# Designing a minibinder for an HNH endonuclease

The target is an HNH endonuclease from Actinomycetes, possibly a single domain of it.

Target sequence: MVWCGWRCVEYVDDGVRNWHGAVRNPRIRRRFWARCVPDLGSGCVVWTGAISGRGHGRFWVGQGWVVIAHRYAWALTHDQIPPAMIAHRCDNPICQNPDHLVASSPRENAMDWVHRRDTIGSPLRDVRGAHGRAIAIRQAVREGRDLTAVLAEGISDADRRQIPLW

The site includes helical W33, a strand running from C36 to P38, and patches around T77, P98 and V141. The binder has 79 residues and meets it with two helices and their connecting loop.

Starting binder: MDLEYIIKEFIKLFELMASIVKEFKKNGNPKNAKEIIRALMENYFSRIEKRLERSGSSPLLPVFRELFKLLLELFLKSA

Folding the sequences together gives this model.
């Protein structure tokens, strides 16, 4: 599975949609942020709405238009049509914090995948899978639990044996 | 939950909000920052209300609510 590759973009005729109208409409912005909750431990702004099968937030903009939530957050921050790929530097796929969102190229995304494949605690090594990890993060925020603990629950026994004790 | 812990939490919250304001200003869209900060801080405080209710600290809630309102308005005025 390619983390945040070209599959980051939720497609339903996205190229002809009025992104500027959506991000400049205060009613739409209010609905979006109403589903966002800060997590102070991680600095993430966590999505509490619907989550896709690939573990990203889904946001209904209106009139049959559903987008990946962090693409709306990026577009709102920049007042621009979002690029094809937007990555999370925090490795939290339901984070909406614009400071954690980075426009990415296919090459950069592939390099990030290789690195994360070998990184303990990364989304690619989580025993719950991408969707299960995202659901656990959302539930932890709803319950006021620390995300560090929730992410640690996804580390395999083999990986735990390799974590430094210092 | 004691007062020192709550103060540390509010400091972290304001630091996070400041970083978000900075990101909006950096990208030339500062006018949206205040509405977003208000929404996020209110959503965060709603979580604190739930935690205080679960912990049996509900009598402290009115005090924390007034402190939160004061700090929010001061922050928005300075942002």
């Amino acid at each position: 599975m390619v983390w945040c590759g070209w599959r980051c973009v939720e497609y339903v005729d996205d190229g002809v949609r009025n992104w500027h109208g959506a991000v400049r409409n205060p009613r739409i912005r209010r609905r979006f942020w109403a589903r966002c909750v800060p997590d102070l431990g991680s600095g993430c702004v966590v999505w509490t709405g619907a989550i896709s099968g690939r573990g990203h937030g889904r946001f209904w903009v209106g009139q049959g238009w559903v987008v990946i939530a962090h693409r709306y957050a990026w577009a709102l921050t920049h007042d621009q049509i979002p690029p094809a790929m937007i990555a999370h530097r925090c490795d939290n796929p339901i984070c909406q914090n614009p400071d954690h969102l980075v426009a990415s190229s296919p090459r950069e995304n592939a390099m990030d995948w290789v690195h994360r494949r070998d990184t303990i605690g990364s989304p690619l090594r989580d025993v719950r899978g991408a969707h299960g990890r995202a659901i656990a993060i959302r539930q932890a925020v709803r319950e006021g639990r620390d995300l560090t603990a929730v992410l640690a629950e996804g580390i395999s026994d083999a990986d735990r044996r390799q974590i430094p004790l210092w | 939950m004691d007062l020192e812990y709550i103060i540390k939490e509010f400091i972290k919250l304001f630091e996070l909000m400041a970083s978000i304001v900075k990101e909006f200003k950096k990208n030339g869209n500062p006018k949206n920052a205040k509405e977003i900060i208000r929404a996020l801080m209110e959503n965060y405080f709603s979580r604190i209300e739930k935690r205080l209710e679960r912990s049996g600290s509900s009598p402290l809630l009115p005090v924390f609510r007034e402190l939160f309102k004061l700090l929010l308005e001061l922050f928005l005025k300075s942002a």

All structures and binding effects here are computed, not measured. Each variant is built on, and compared with, the best design so far.

## 1. I36->A

Does I36->A weaken or strengthen the binder's grip?

Prediction: It strengthens it. In helix 2, alanine keeps isoleucine's contact with target W33, and binder A39 now reaches that ring too. The smaller side chain may let the helix settle closer. The mutation is kept.

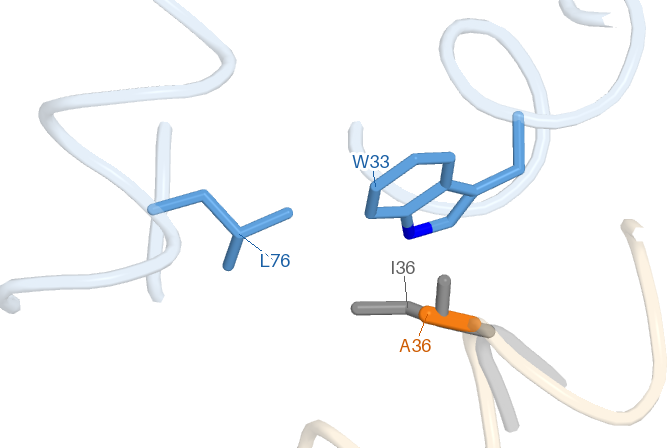
I36->A near target W33 and L76, with the old side chain gray, the new one orange and target residues blue. The close-ups each come from a single predicted structure, whose polar contacts are dashed; the text goes by what most predictions agree on, which may be fewer bonds.

## 2. S19->V + R47->Y

Might S19->V + R47->Y make this a weaker binder?

Prediction: Not weaker; stronger, in fact. In helix 1, valine rests against target D99, which serine only grazed. In helix 2, arginine lay against target V37; tyrosine adds V141, G144 and L147 and hydrogen-bonds to the backbone of R145 and L147. A ring plausibly suits this largely nonpolar patch, though the mutations share the credit. Both are carried forward.

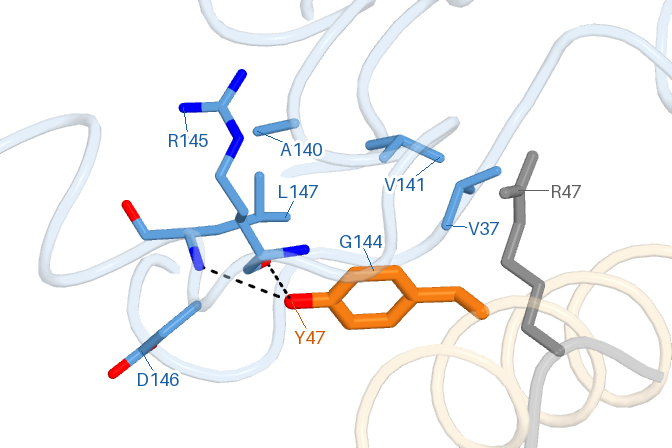
R47->Y among target V37, V141, G144, R145 and L147.

## 3. L16->Y

Is binding gained or reduced with L16->Y?

Prediction: Reduced. Leucine in helix 1 touches target G43. Tyrosine also reaches P38, L40 and V45 and forms backbone hydrogen bonds, but binder E9, L13 and I20 lose contacts. The bulky ring may push its own helix out of place.

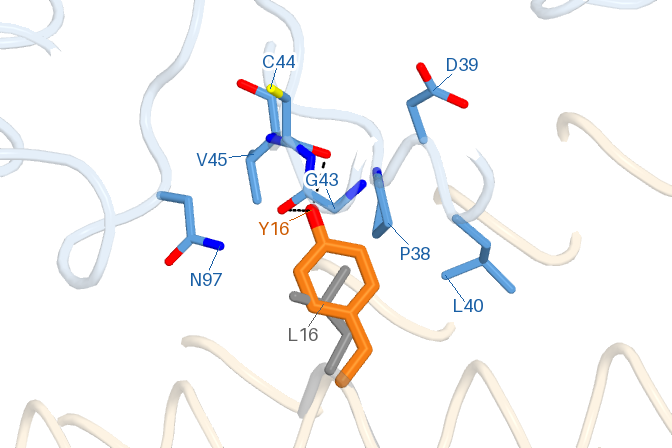
L16->Y beside target P38, L40, G43, C44 and V45.

## 4. N27->A + N32->E

True or false: N27->A + N32->E changes binding very little.

Prediction: True. Alanine, late in helix 1, stays against target T77 and H78 but loses the hydrogen bond to H78. Glutamate, early in helix 2, swaps a hydrogen bond to target R29 for a salt bridge. Neither mutation is kept.

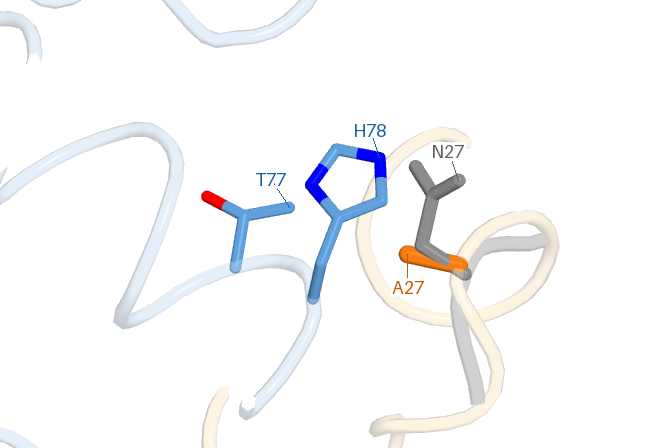
N27->A next to target T77 and H78.

## 5. E23->I

Does E23->I loosen or tighten the hold on the target?

Prediction: It loosens it. Isoleucine keeps glutamate's contacts with target P98 and D99 and removes a like-charge pairing with D99, so the local chemistry does not explain the loss. Further along helix 1, binder E9, L13 and L16 lose or change partners.

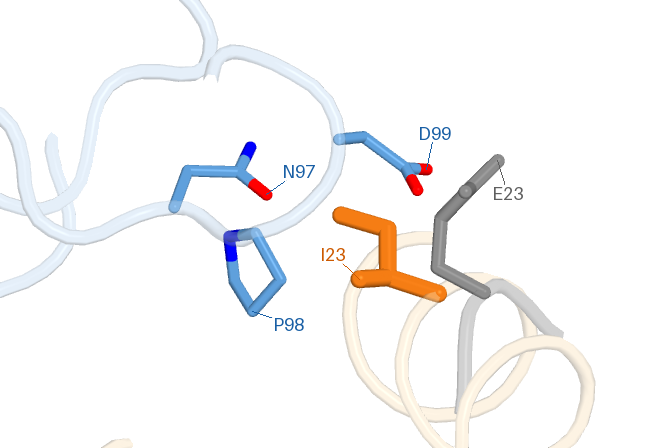
E23->I near target P98 and D99, with the old binder laid onto the new pose.

## 6. K12->E + N29->Q

Would K12->E + N29->Q leave us with a weaker binder?

Prediction: Yes, far weaker, with no reliable placement on the target. Binder K12 in helix 1 lay against target L40, and loop residue N29 hydrogen-bonded to the backbone of target L76. Either the charge reversal or the longer amide could be responsible.

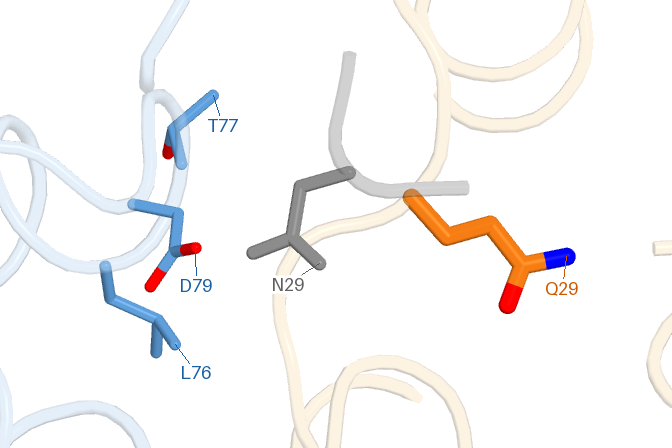
N29->Q near target L76, T77 and D79, with the variant laid onto the earlier pose.

## 7. F24->V + Y44->I

With F24->V + Y44->I, does binding rise or fall?

Prediction: It falls sharply, and the binder shifts. Phenylalanine in helix 1 spanned target W33, L76 and T77; valine makes no lasting contact. In helix 2, isoleucine touches target V37 and P38, whereas tyrosine covered P38 and L40. The shorter, branched side chains probably lack the rings' reach.

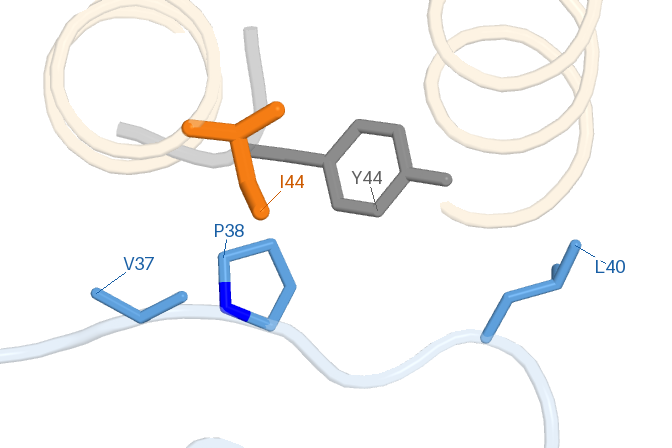
Y44->I beside target V37, P38 and L40.

## 8. Y47->E + K50->T

True or false: Y47->E + K50->T makes little difference to binding.

Prediction: False; binding deteriorates greatly, and no dependable pose emerges. Binder K50 only brushed the target around R142, while Y47 sat among V37, V141 and L147. Putting a charge there is the likelier culprit, though it is not tested alone.

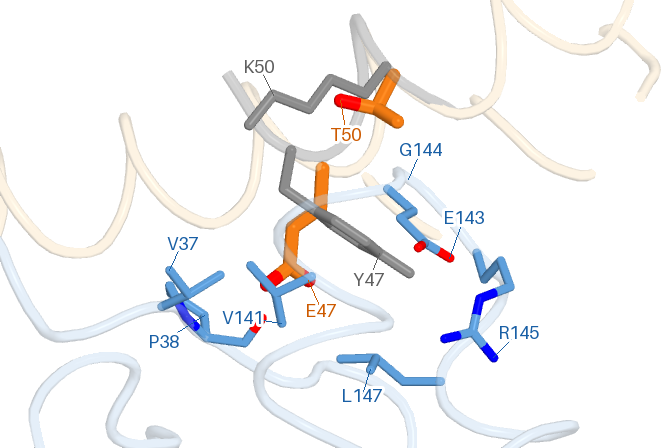
Y47->E + K50->T near target V37, V141, E143 and L147, with the variant laid onto the earlier pose.

## 9. E35->N + R51->N

Is the grip weaker or stronger after E35->N + R51->N?

Prediction: Much weaker, with the binder's position left uncertain. In helix 2, E35 formed a salt bridge with target R29, and R51 with target D146. Short, neutral asparagines can replace neither, which may explain the loss.

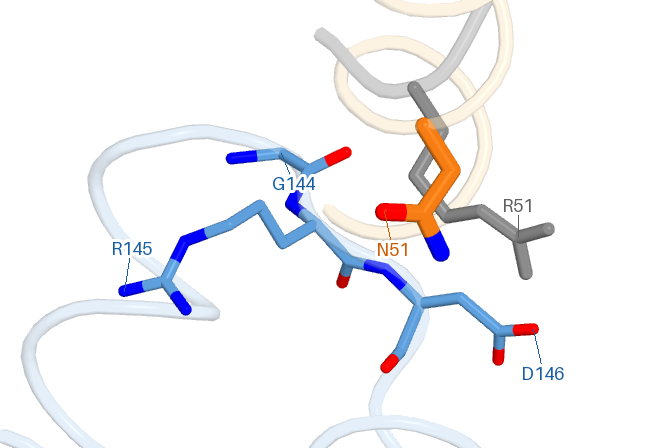
R51->N near target G144, R145 and D146, with the variant laid onto the earlier pose.

## 10. N27->A

Does N27->A alone make a weaker binder?

Prediction: Not weaker, just equivalent. Alanine again touches target T77 and H78 without asparagine's hydrogen bond, while binder N29 gains one to the T77 backbone. The bond to H78 appears dispensable. The best design so far stays.

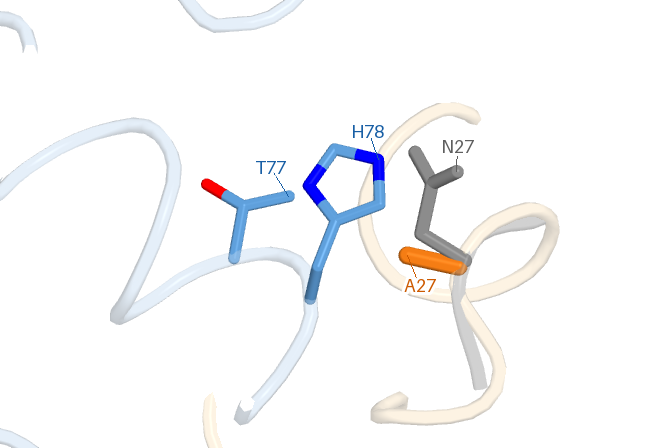
N27->A on its own, beside target T77 and H78.

## 11. A36->T + Y47->F

Is binding gained or reduced with A36->T + Y47->F?

Prediction: Neither; it is about the same. Threonine stays against target W33 and adds a hydrogen bond. Phenylalanine keeps tyrosine's nonpolar contacts but loses its bonds to the backbone of target R145 and L147. The ring may matter more than the hydroxyl, unless the mutations offset each other. Neither is adopted.

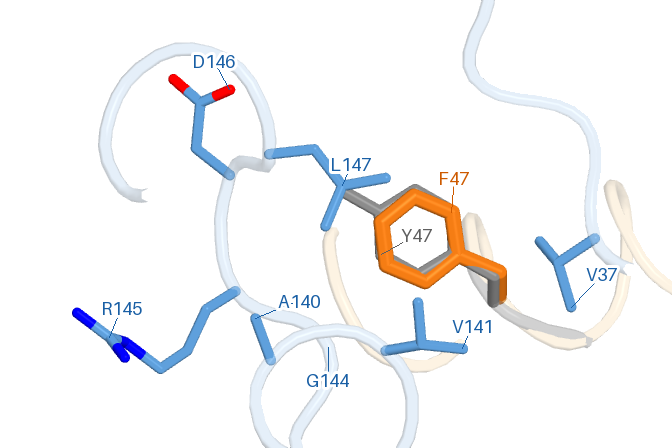
Y47->F among target V37, V141, R145 and L147.

## 12. F24->L + L40->Y

True or false: F24->L + L40->Y hardly alters binding.

Prediction: False; binding deteriorates. Leucine at 24 keeps target T77 and gains P98, but gives up W33 and L76. Tyrosine at binder position 40, in helix 2, adds target V45 to W33, C36 and P38. Lost reach at 24 or crowding at 40 could account for this.

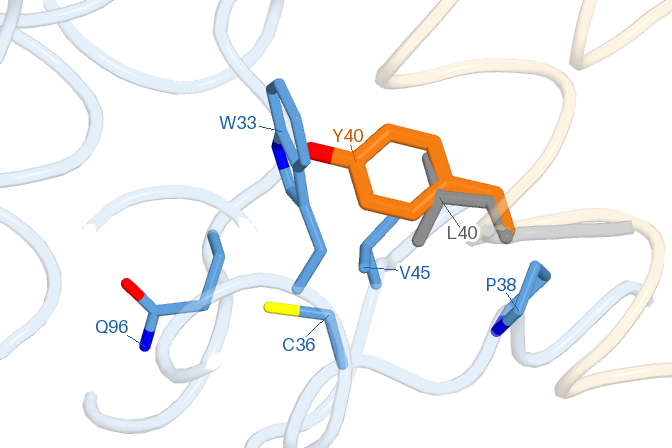
Binder L40->Y against target W33, C36, P38 and V45.

## 13. I20->Y + E23->M

Does I20->Y + E23->M weaken or strengthen the grip?

Prediction: It weakens it. Tyrosine leaves isoleucine's partners, target N97 and P98, for P38 and V45, while methionine keeps glutamate's contacts with P98 and D99. Binder E9 and L13 lose hold of target L40, suggesting that helix 1 sits less well.

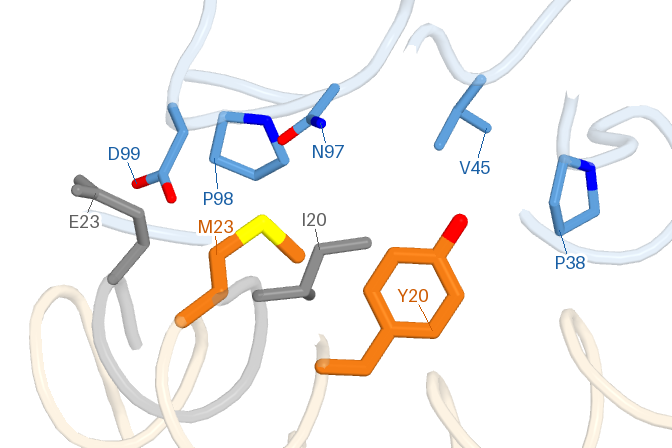
I20->Y + E23->M near target P38, V45, N97, P98 and D99.

## 14. N27->P

Might N27->P give a weaker binder?

Prediction: Yes, a weaker one. Proline touches target H78 but loses T77 and the hydrogen bond. Since alanine does without that bond, the likelier cause is proline distorting the end of helix 1.

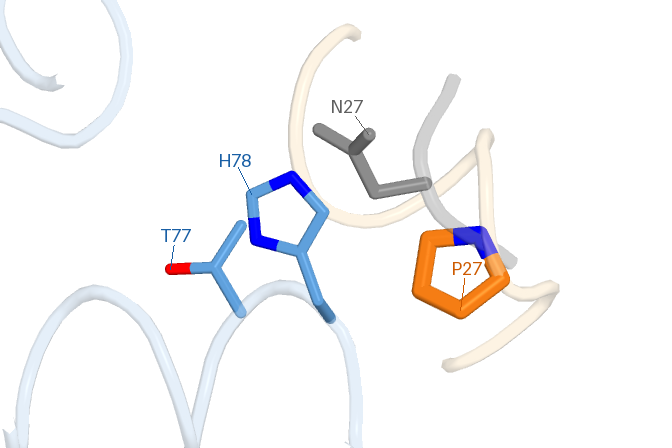
N27->P beside target T77 and H78.

## 15. E23->D + E35->R

Does binding go up or down with E23->D + E35->R?

Prediction: Far down, and the binder moves. The shorter aspartate loses steady contact with target P98 and D99. Arginine gives up the salt bridge to target R29 and lies near R30, another positive charge. Repulsion plausibly contributes, but the mutations cannot be separated.

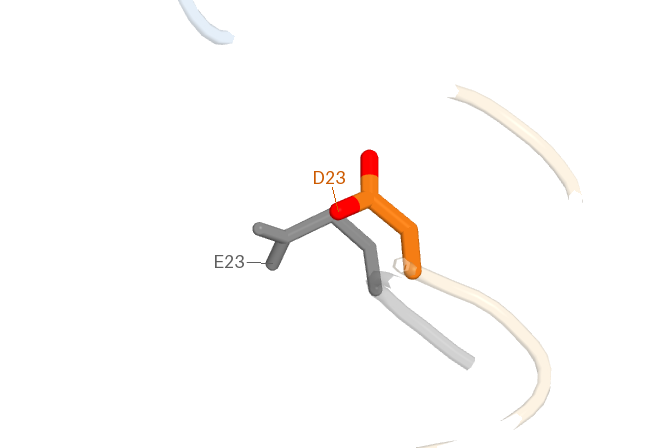
E23->D, with the old binder laid onto the new pose and no target residue close enough to draw.

## 16. K50->R

True or false: K50->R changes binding very little.

Prediction: True. Lysine in helix 2 skims the target, whereas arginine hydrogen-bonds to the backbone of target V141 and R142. Such bonds may do little more than replace bonds to water. Lysine stays.

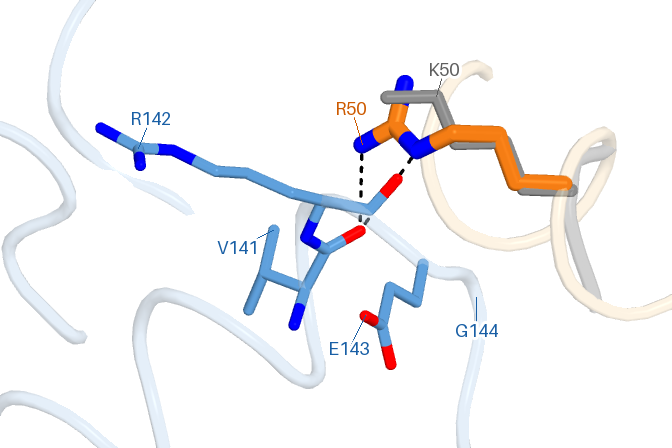
K50->R alongside target V141, R142, E143 and G144.

## 17. F24->M

Does F24->M loosen or tighten the grip?

Prediction: Neither; it is essentially unchanged. Methionine trades target L76 and T77 for P98 but still reaches W33, unlike valine and leucine in the earlier paired mutations. Length may matter more than aromaticity here. Phenylalanine stays.

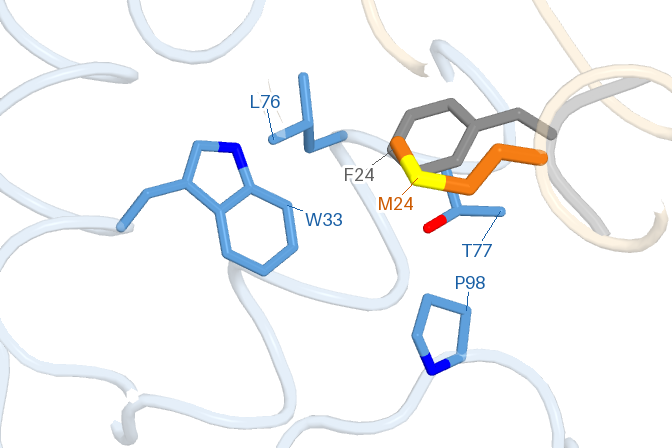
F24->M among target W33, L76, T77 and P98.

## What this target wants

The best design overall carries S19->V + I36->A + R47->Y. It is predicted to bind far better than the start, with a confidently modelled interface.

Final binder: MDLEYIIKEFIKLFELMAVIVKEFKKNGNPKNAKEAIRALMENYFSYIEKRLERSGSSPLLPVFRELFKLLLELFLKSA

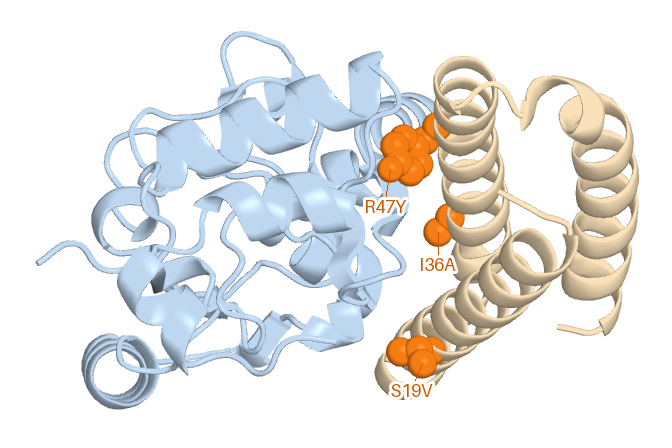
The final complex, with the target pale blue, the binder pale orange and side chains that differ from the start as orange spheres.

Around target W33, the predictions favor a small side chain at binder position 36 and a long nonpolar one at 24. They favor an aromatic ring at 47, against target V37, V141 and L147. Paired mutations also support valine at 19, L40 and Y44 over target P38, and the salt bridges from binder E35 and R51 to target R29 and D146. Binder E23 is best retained despite nearby target D99, and so are K12 and N29, though these two are only tested together.

The predictions argue against tyrosine at 16 and proline at 27, and, less directly, against tyrosine at 20 or 40, glutamate at 47 and arginine at 35. Added contacts alone do not ensure better predicted binding, so judge each mutation by what happens across the whole interface.